# Designing a nanobody against an ERCC4 domain-containing protein

The target is an ERCC4 domain-containing protein from Gemmataceae.

Target sequence: MPTERPVRFGATILTDNREQHPYAFAALRADKRQGGGPMLIETKTVCLNTGDYSLDGYADRVAVERKSLNDLFHTIGQARDRFERELERLSVMDTALVMIEADWLTIFTSPPKHSQLDPKVVFRSILAWVQRFPRVHWFPAPDRQFAEATTFRFLERFHREREREQHEKGKR

Starting nanobody, numbered sequentially along the chain: QVQLQESGGGLVQPGGSLRLSCAASGSISSIRYLGWYRQPPGKQREWVATIANDGTTFYADSVKGRFAISRDNAKNTVYLQMNDLKPEDTAVYYCNAWRGGRESWGQGTQVTVSS

Structure prediction before any mutation:
Amino acid sequence: MPTERPVRFGATILTDNREQHPYAFAALRADKRQGGGPMLIETKTVCLNTGDYSLDGYADRVAVERKSLNDLFHTIGQARDRFERELERLSVMDTALVMIEADWLTIFTSPPKHSQLDPKVVFRSILAWVQRFPRVHWFPAPDRQFAEATTFRFLERFHREREREQHEKGKR
Amino acid sequence: QVQLQESGGGLVQPGGSLRLSCAASGSISSIRYLGWYRQPPGKQREWVATIANDGTTFYADSVKGRFAISRDNAKNTVYLQMNDLKPEDTAVYYCNAWRGGRESWGQGTQVTVSS
Repeated sequence: MPTERPVRFGATILTDNREQHPYAFAALRADKRQGGGPMLIETKTVCLNTGDYSLDGYADRVAVERKSLNDLFHTIGQARDRFERELERLSVMDTALVMIEADWLTIFTSPPKHSQLDPKVVFRSILAWVQRFPRVHWFPAPDRQFAEATTFRFLERFHREREREQHEKGKR
Repeated sequence: QVQLQESGGGLVQPGGSLRLSCAASGSISSIRYLGWYRQPPGKQREWVATIANDGTTFYADSVKGRFAISRDNAKNTVYLQMNDLKPEDTAVYYCNAWRGGRESWGQGTQVTVSS
């Protein structure tokens, strides 16, 4: 029977040093099959070349780019070319995630007050980028807490897959 | 390297209360996880409670609602308030810190719940 004791995540999450209000990853739990106790997650602040979050030892292979609602609209409306260069850098990784801290309902019904950008442009832009950069995934989240949890689970899954690959090679 | 020293253990009757303290040799404000474990007689050490640096608390099911973990960063001290104590809570209680991939443990303090 699995116990409820704390479970250590076997890797260190890298946080970009330009992230002004970084996710803490402090209140997450292990899966119920592992006992549901606290997930102990080590983080390290570094200067990342690409993205806002990654894994130590894997900074060139996995990344999460965080976008608030305001960031998303500003990026598409006023900084599109710079962001497309960022997407190109993300696209050469094994996998990457753009984590949007708003869901689609919020994007269409409650866009940022000071933005003149039509939410349909945001929607069409993301659809185009999904096709153009198929290894860059997009995840609208209803709030920041959900986005933080999803960021961790995305990186955790990547790490678990790498451990499986190493184990498979060692069997030969 | 943080050094940890527990205090506040003792003999108490069932239904009683105790407050354990864990004094750290240095600042605990940057330590991400602090916690309490216990080792009952003849059994393996088991987890009791954890407090994260943002104040989030976690408890083992057996102590939920009876125990409360807290931290006082100004005093570099972690506390475990134990209420409604039962004979099953008899154990050596250890303070624990997890920081930068390293664990630190105190020496332990004995709690005995007996009529």

All structures and binding effects here are model predictions, so experiments might show something different.

## D54P/R99Q/G100N/E103D

Binder D54 grazes target A26, while in CDR3, R99 has no steady contact, G100 brushes target E42 and E103 forms a salt bridge with target R8. What does replacing all four do?

The variant is predicted to improve binding and becomes the incumbent. N100 makes a backbone hydrogen bond to E42, and D103 keeps the salt bridge, while P54 and Q99 touch only lightly. The added bond may help, though no mutation is tested alone.

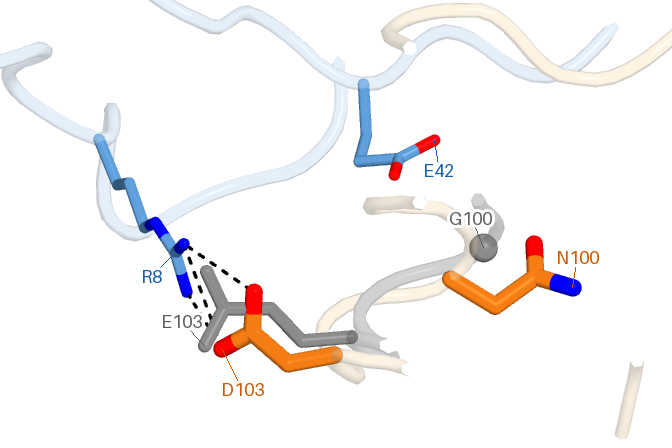
E103D and G100N beside target R8 and E42, with old side chains gray, new ones orange and target residues blue. Here and below, any dashes link polar atoms that lie close in one sampled model; the text follows the consensus of the predictions, so the two can differ.

## R32Y/Y33V/D103S

In CDR1, R32 hydrogen-bonds to target T43 and the backbone of A24 and I41, and Y33 to the backbone of F25 and I41. D103 pairs with target R8. How does this combination fare?

It is predicted to weaken binding greatly. The pose shifts: Y32 reaches target A26 and M39 instead, V33 merely rests on L40, and S103 loses R8. Giving up so many polar anchors probably explains the loss.

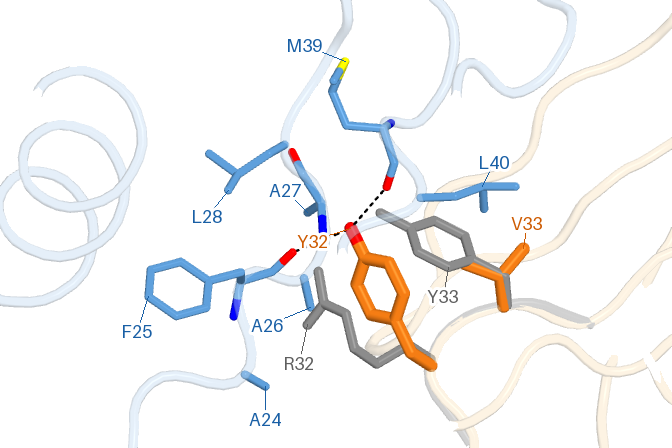
R32Y and Y33V near target A24–L28, M39 and L40, with the incumbent overlaid on the variant's pose.

## T56V/G101L/R102K

Binder T56 lies against target A27, G101 skims target E42, and R102 has no stable partner. What is the effect?

The predicted effect is positive, and this variant takes over as incumbent. V56 stays on A27, K102 remains free, and L101 covers target G10 and A11. Binder Y37 gains a hydrogen bond to R8, although N100 loses its bond to E42. Leucine plausibly helps by burying surface that glycine left open.

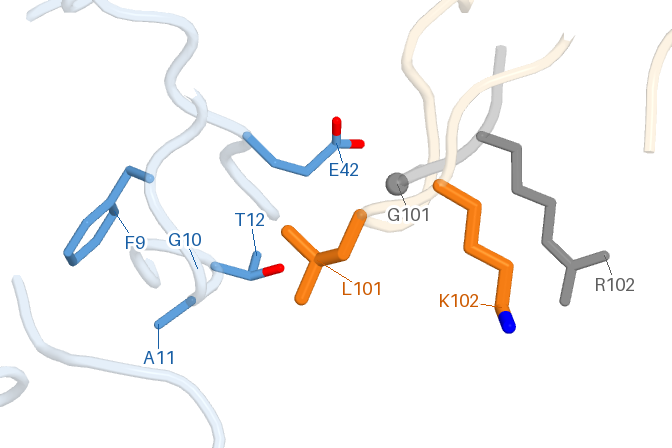
G101L and R102K with target F9–T12 and E42.

## R32L/Y33L/F58M

Binder R32 and Y33 hydrogen-bond to the target backbone, and F58 in CDR2 sits against target A27, R29 and P38. What if all three become flexible and nonpolar?

The change is predicted to impair binding severely, and no reliable pose emerges. Leucine side chains cannot form hydrogen bonds, which suggests that hydrophobic bulk is no substitute for the CDR1 pair.

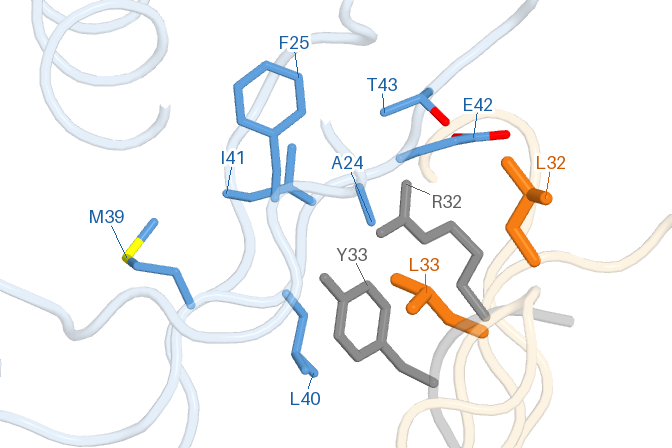
R32L and Y33L with target A24, F25 and M39–T43.

## F58V/Q99H/L101F

Binder F58 spans target A27, R29 and P38, Q99 grazes E42, and L101 covers G10 and A11. Which way does this variant go?

It is predicted to weaken binding. F101 extends to target T12 and E42, and H99 remains peripheral, but V58 no longer reaches A27. The shorter side chain at 58 may cost more than the ring at 101 adds.

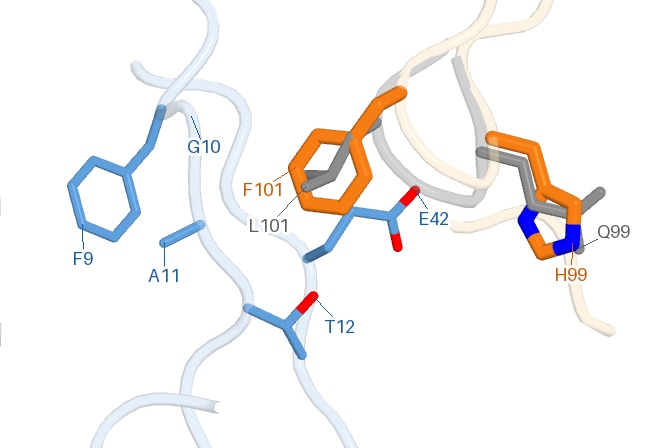
L101F and Q99H with target F9–T12 and E42.

## V56H/W98D/L101T

Binder V56 touches target A27, W98 lies across R8, L40, I41 and E42, and L101 rests on G10 and A11. What do polar replacements do?

Their predicted effect is negative. H56 keeps A27, and D98 forms a salt bridge with R8 while still touching L40, but T101 loses its hold. The new charge pair apparently cannot repay the lost CDR3 packing.

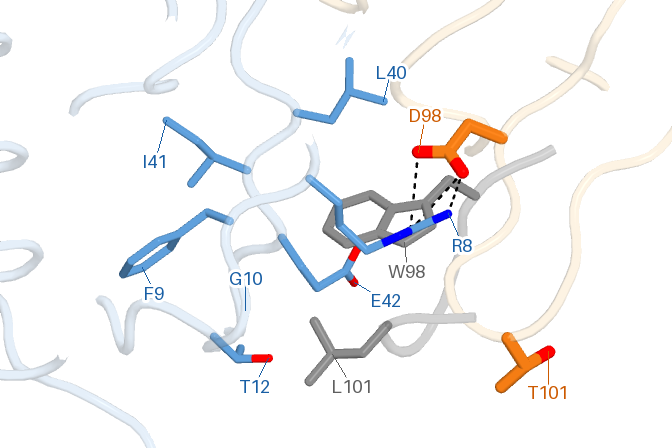
W98D and L101T with target R8–G10, T12 and L40–E42.

## R32Y/Y59L/L101Y

Binder R32 bonds to target A24, I41 and T43, Y59 brushes E4, and L101 contacts G10 and A11. How does this set compare?

It is predicted to impair binding. Y101 gains hydrogen bonds to target A11 and T12, and L59 still brushes E4, but Y32 only skims A24 and T43. Losing arginine's hydrogen bonds is the likeliest cause.

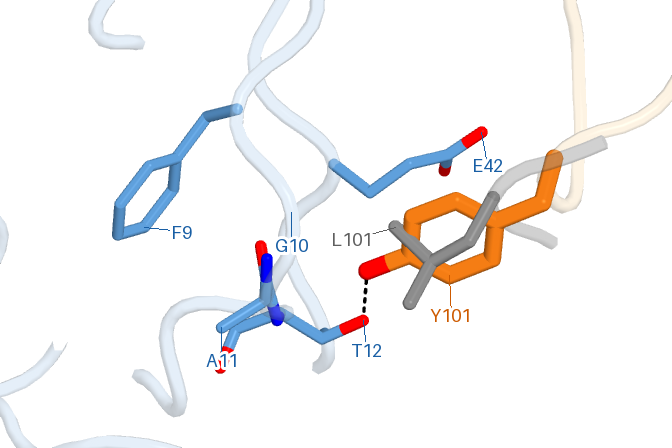
L101Y beside target F9–T12 and E42.

## R32Y/Y33E/F58G/W98R

Binder R32 and Y33 bond to the target backbone, F58 covers target A27, R29 and P38, and W98 spans R8 and L40–E42. What follows from changing them together?

The predicted effect is strongly negative, with no dependable pose. Charges replace the rings that cover target L40, and glycine leaves nothing to pack at 58. Any of the mutations could contribute.

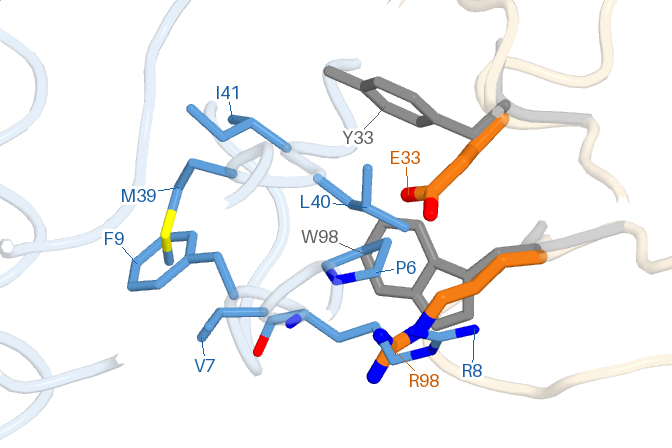
W98R and Y33E near target P6–F9 and M39–I41, with the variant overlaid on the incumbent's pose.

## N53F/F58Y/N96R/D103T

Binder N53 grazes target A26, and F58 rests on A27, R29 and P38. N96 lightly touches target R8, with which D103 forms a salt bridge. What is the result?

This variant is predicted to weaken binding sharply, and its placement is uncertain. Removing an acid and adding an arginine near R8 could turn attraction into repulsion. The added hydroxyl at 58 cannot be judged separately.

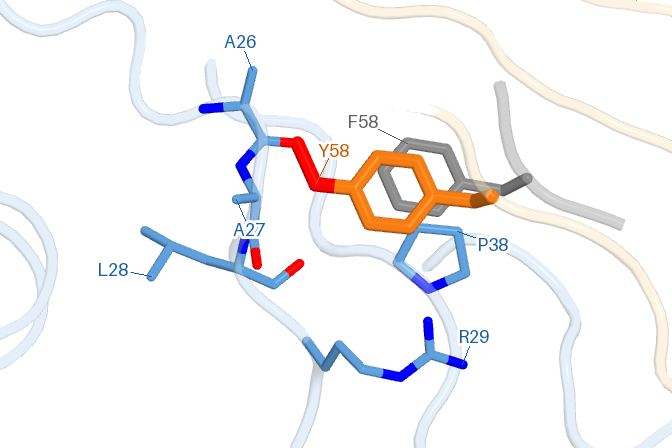
F58Y with target A26–R29 and P38.

## Y33W/F58M/Y59M

Binder Y33 bonds to the backbone of target F25 and I41 and covers L40. F58 contacts target A27, R29 and P38, and Y59 skims E4. What do these swaps bring?

Predicted binding is essentially unchanged, so the incumbent stays. W33 keeps L40 and the I41 bond, losing the F25 bond but adding A26. M58 holds A27 and P38 without R29, and M59 stays marginal. Both main sites seem to tolerate another large, mostly nonpolar residue, though gains and losses may cancel.

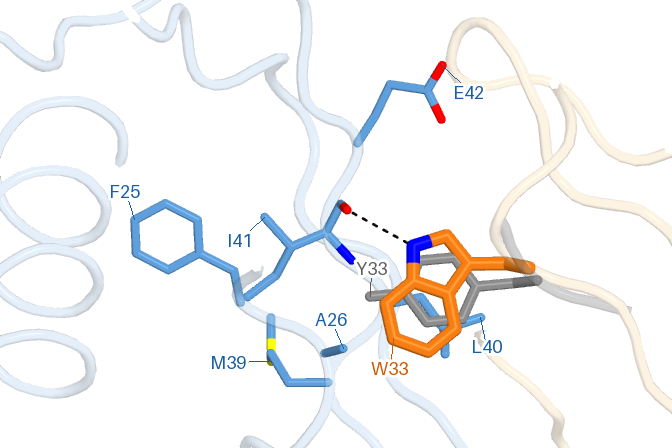
Y33W with target F25, A26 and M39–E42.

## F58E/Q99W/D103Q

Binder F58 lies on target A27, R29 and P38, Q99 brushes E42, and D103 pairs with R8. How does moving an acid from CDR3 to CDR2 play out?

It is predicted to impair binding heavily. E58 forms a salt bridge with R29 but leaves A27, Q103 hydrogen-bonds to R8 without a charge, and W99 adds little. Binder Y33 also loses its F25 bond. An exposed salt bridge is probably a poor trade for nonpolar packing.

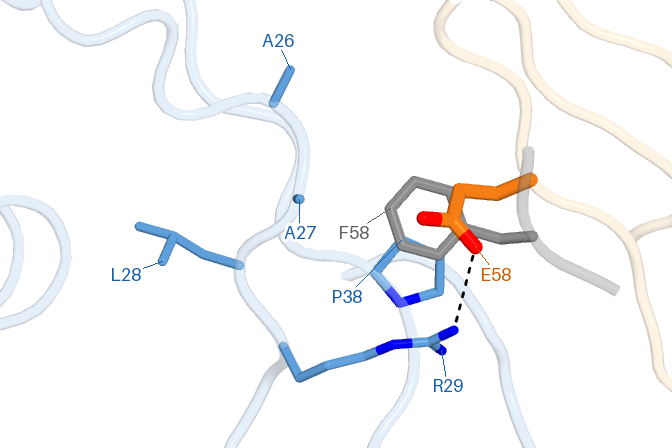
F58E with target A26–R29 and P38.

## Y33K/Y59W/W98E/L101F

Binder Y33 and W98 both press on target L40 and I41, Y59 grazes E4, and L101 covers G10 and A11. Where does this variant land?

The predicted effect is large and negative. The nanobody adopts a different pose, with K33 meeting target D60, V92 and D94, F101 on target R135, and W59 and E98 without steady partners. Charged side chains likely suit the hydrophobic L40 patch poorly.

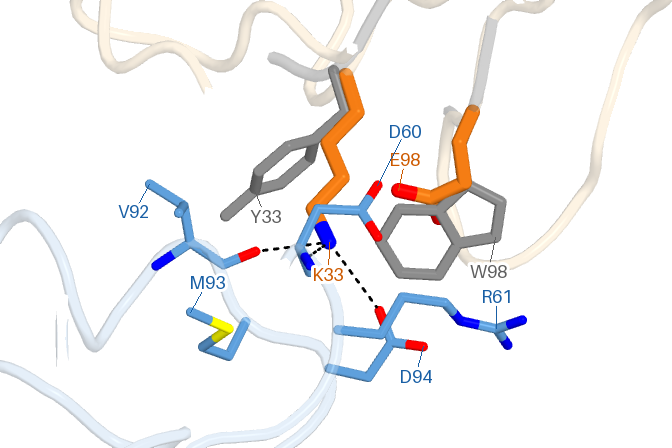
Y33K and W98E with target D60, R61 and V92–D94, and the incumbent overlaid on the variant's pose.

## Y33W/A52S/L101F

Binder Y33 contacts target F25, L40 and I41, A52 only just reaches A26, and L101 rests on G10 and A11. What do these larger side chains do?

They are predicted to strengthen binding, making this the new incumbent. W33, S52 and binder P54 close around A26, and F101 adds target T12. Binder R32 gains a bond to the F25 backbone and N100 regains E42, while Y37 loses R8. Broader packing with F58 intact may be why Y33W and L101F fare better in this company.

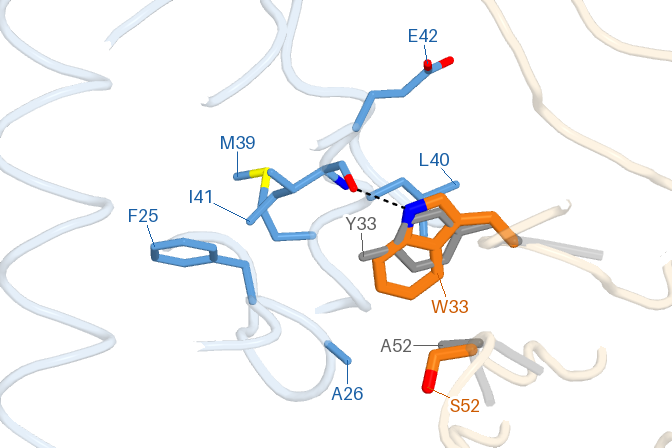
Y33W and A52S with target F25, A26 and M39–E42.

## V56S/F58L/N96K

Binder V56 covers target A26 and A27, F58 spans A27, R29 and P38, and N96 skims R8. How does this trio perform?

It is predicted to weaken binding substantially. S56 loses A27, L58 loses R29, K96 finds no partner, and binder R32 lets go of F25 and T43. Thinner CDR2 packing and a positive charge near R8 may both matter.

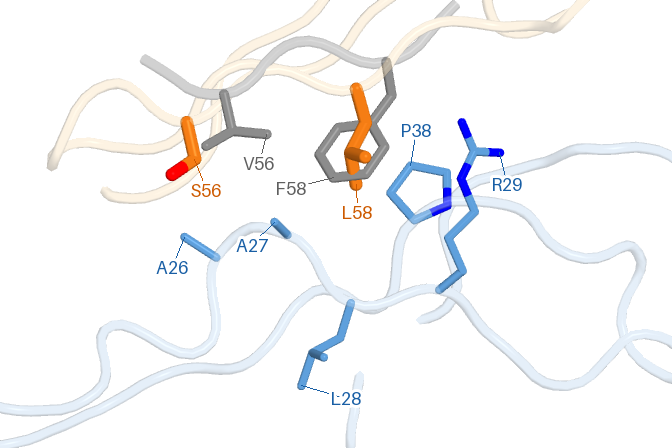
F58L and V56S with target A26–R29 and P38.

## N96Y/N100M/F101D

Binder N96 brushes target R8, N100 makes a backbone bond to E42, and F101 lies over G10–T12. What comes of reworking this loop?

The predicted effect is negative. M100 keeps the bond and packs against E42, and Y96 grazes target P6 and L40, but D101 makes no steady contact. Losing the ring's coverage, with an acid now near E42, is the probable cause.

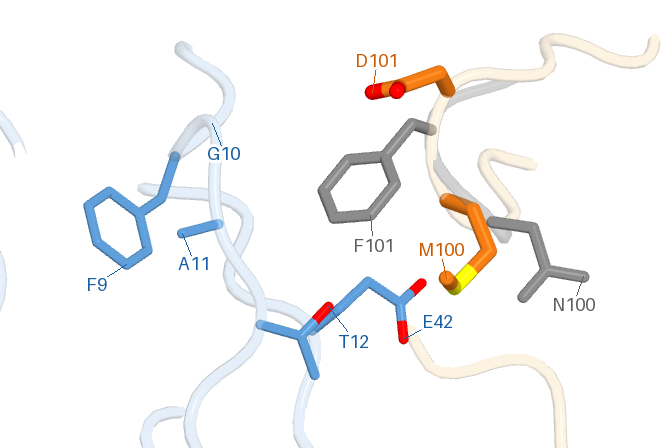
N100M and F101D with target F9–T12 and E42.

## R32S/S52D/F101S

Binder R32 bonds to target A24, F25, I41 and T43, S52 touches A26, and F101 covers G10–T12. What happens with small polar residues throughout?

The variant is predicted to impair binding drastically and has no trustworthy pose. Serine presumably lacks the reach of arginine or phenylalanine, and aspartate would put a charge against nonpolar A26.

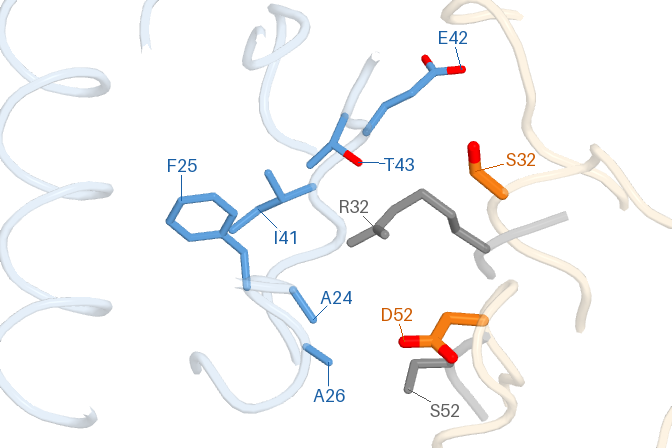
R32S and S52D with target A24–A26 and I41–T43.

## R32T/S52G/V56G/F101L

Binder R32 bridges target A24, F25, I41 and T43, S52 and V56 meet A26, and F101 covers G10–T12. What does trimming them do?

It is predicted to weaken binding. T32 only brushes I41, both glycines lose contact, and L101 gives up T12 while bonding to E42 through its backbone. New hydrogen bonds from binder Y37 and N96 to target R8 evidently do not compensate.

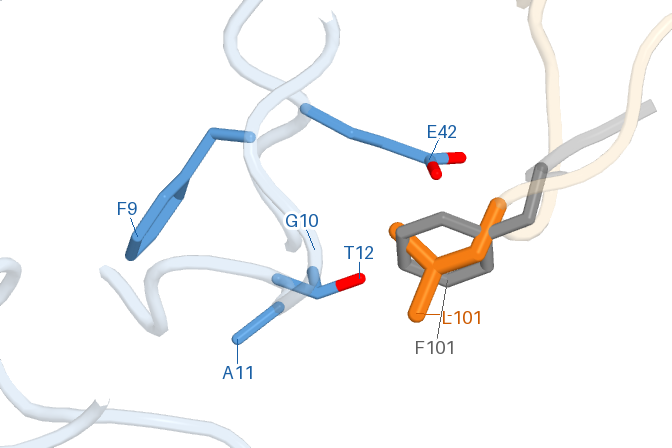
F101L with target F9–T12 and E42.

## The resulting design

The best design is the Y33W/A52S/L101F variant, which also carries D54P/T56V/R99Q/G100N/R102K/E103D. It is predicted to improve binding greatly over the start, with a confidently modelled interface.

Final sequence: QVQLQESGGGLVQPGGSLRLSCAASGSISSIRWLGWYRQPPGKQREWVATISNPGVTFYADSVKGRFAISRDNAKNTVYLQMNDLKPEDTAVYYCNAWQNFKDSWGQGTQVTVSS

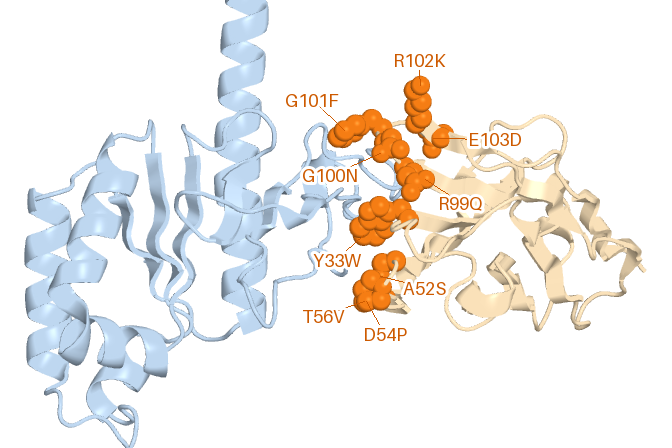
The final complex, with the target pale blue, the binder pale orange and side chains that differ from the start as orange spheres.

## What this target wants

Because mutations come in groups, these preferences are inferences. The predictions favor arginine at binder position 32, bonding to target T43 and exposed loop backbone. They favor tryptophan or tyrosine at 33 and tryptophan at 98, both covering target L40.

In CDR2, they favor close packing on target A26 and A27 by S52, P54 and V56, with phenylalanine, or possibly methionine, at 58. In CDR3, they favor phenylalanine or leucine at 101 over target G10 and A11, and an acid at 103 facing R8. Framework W47 and D61, never mutated, contact the target's N-terminal segment.

The predictions argue against replacing R32, shrinking or charging the side chains at 33, 58, 98 and 101, and removing the acid or adding positive charge near target R8. New salt bridges do not appear to make up for lost packing.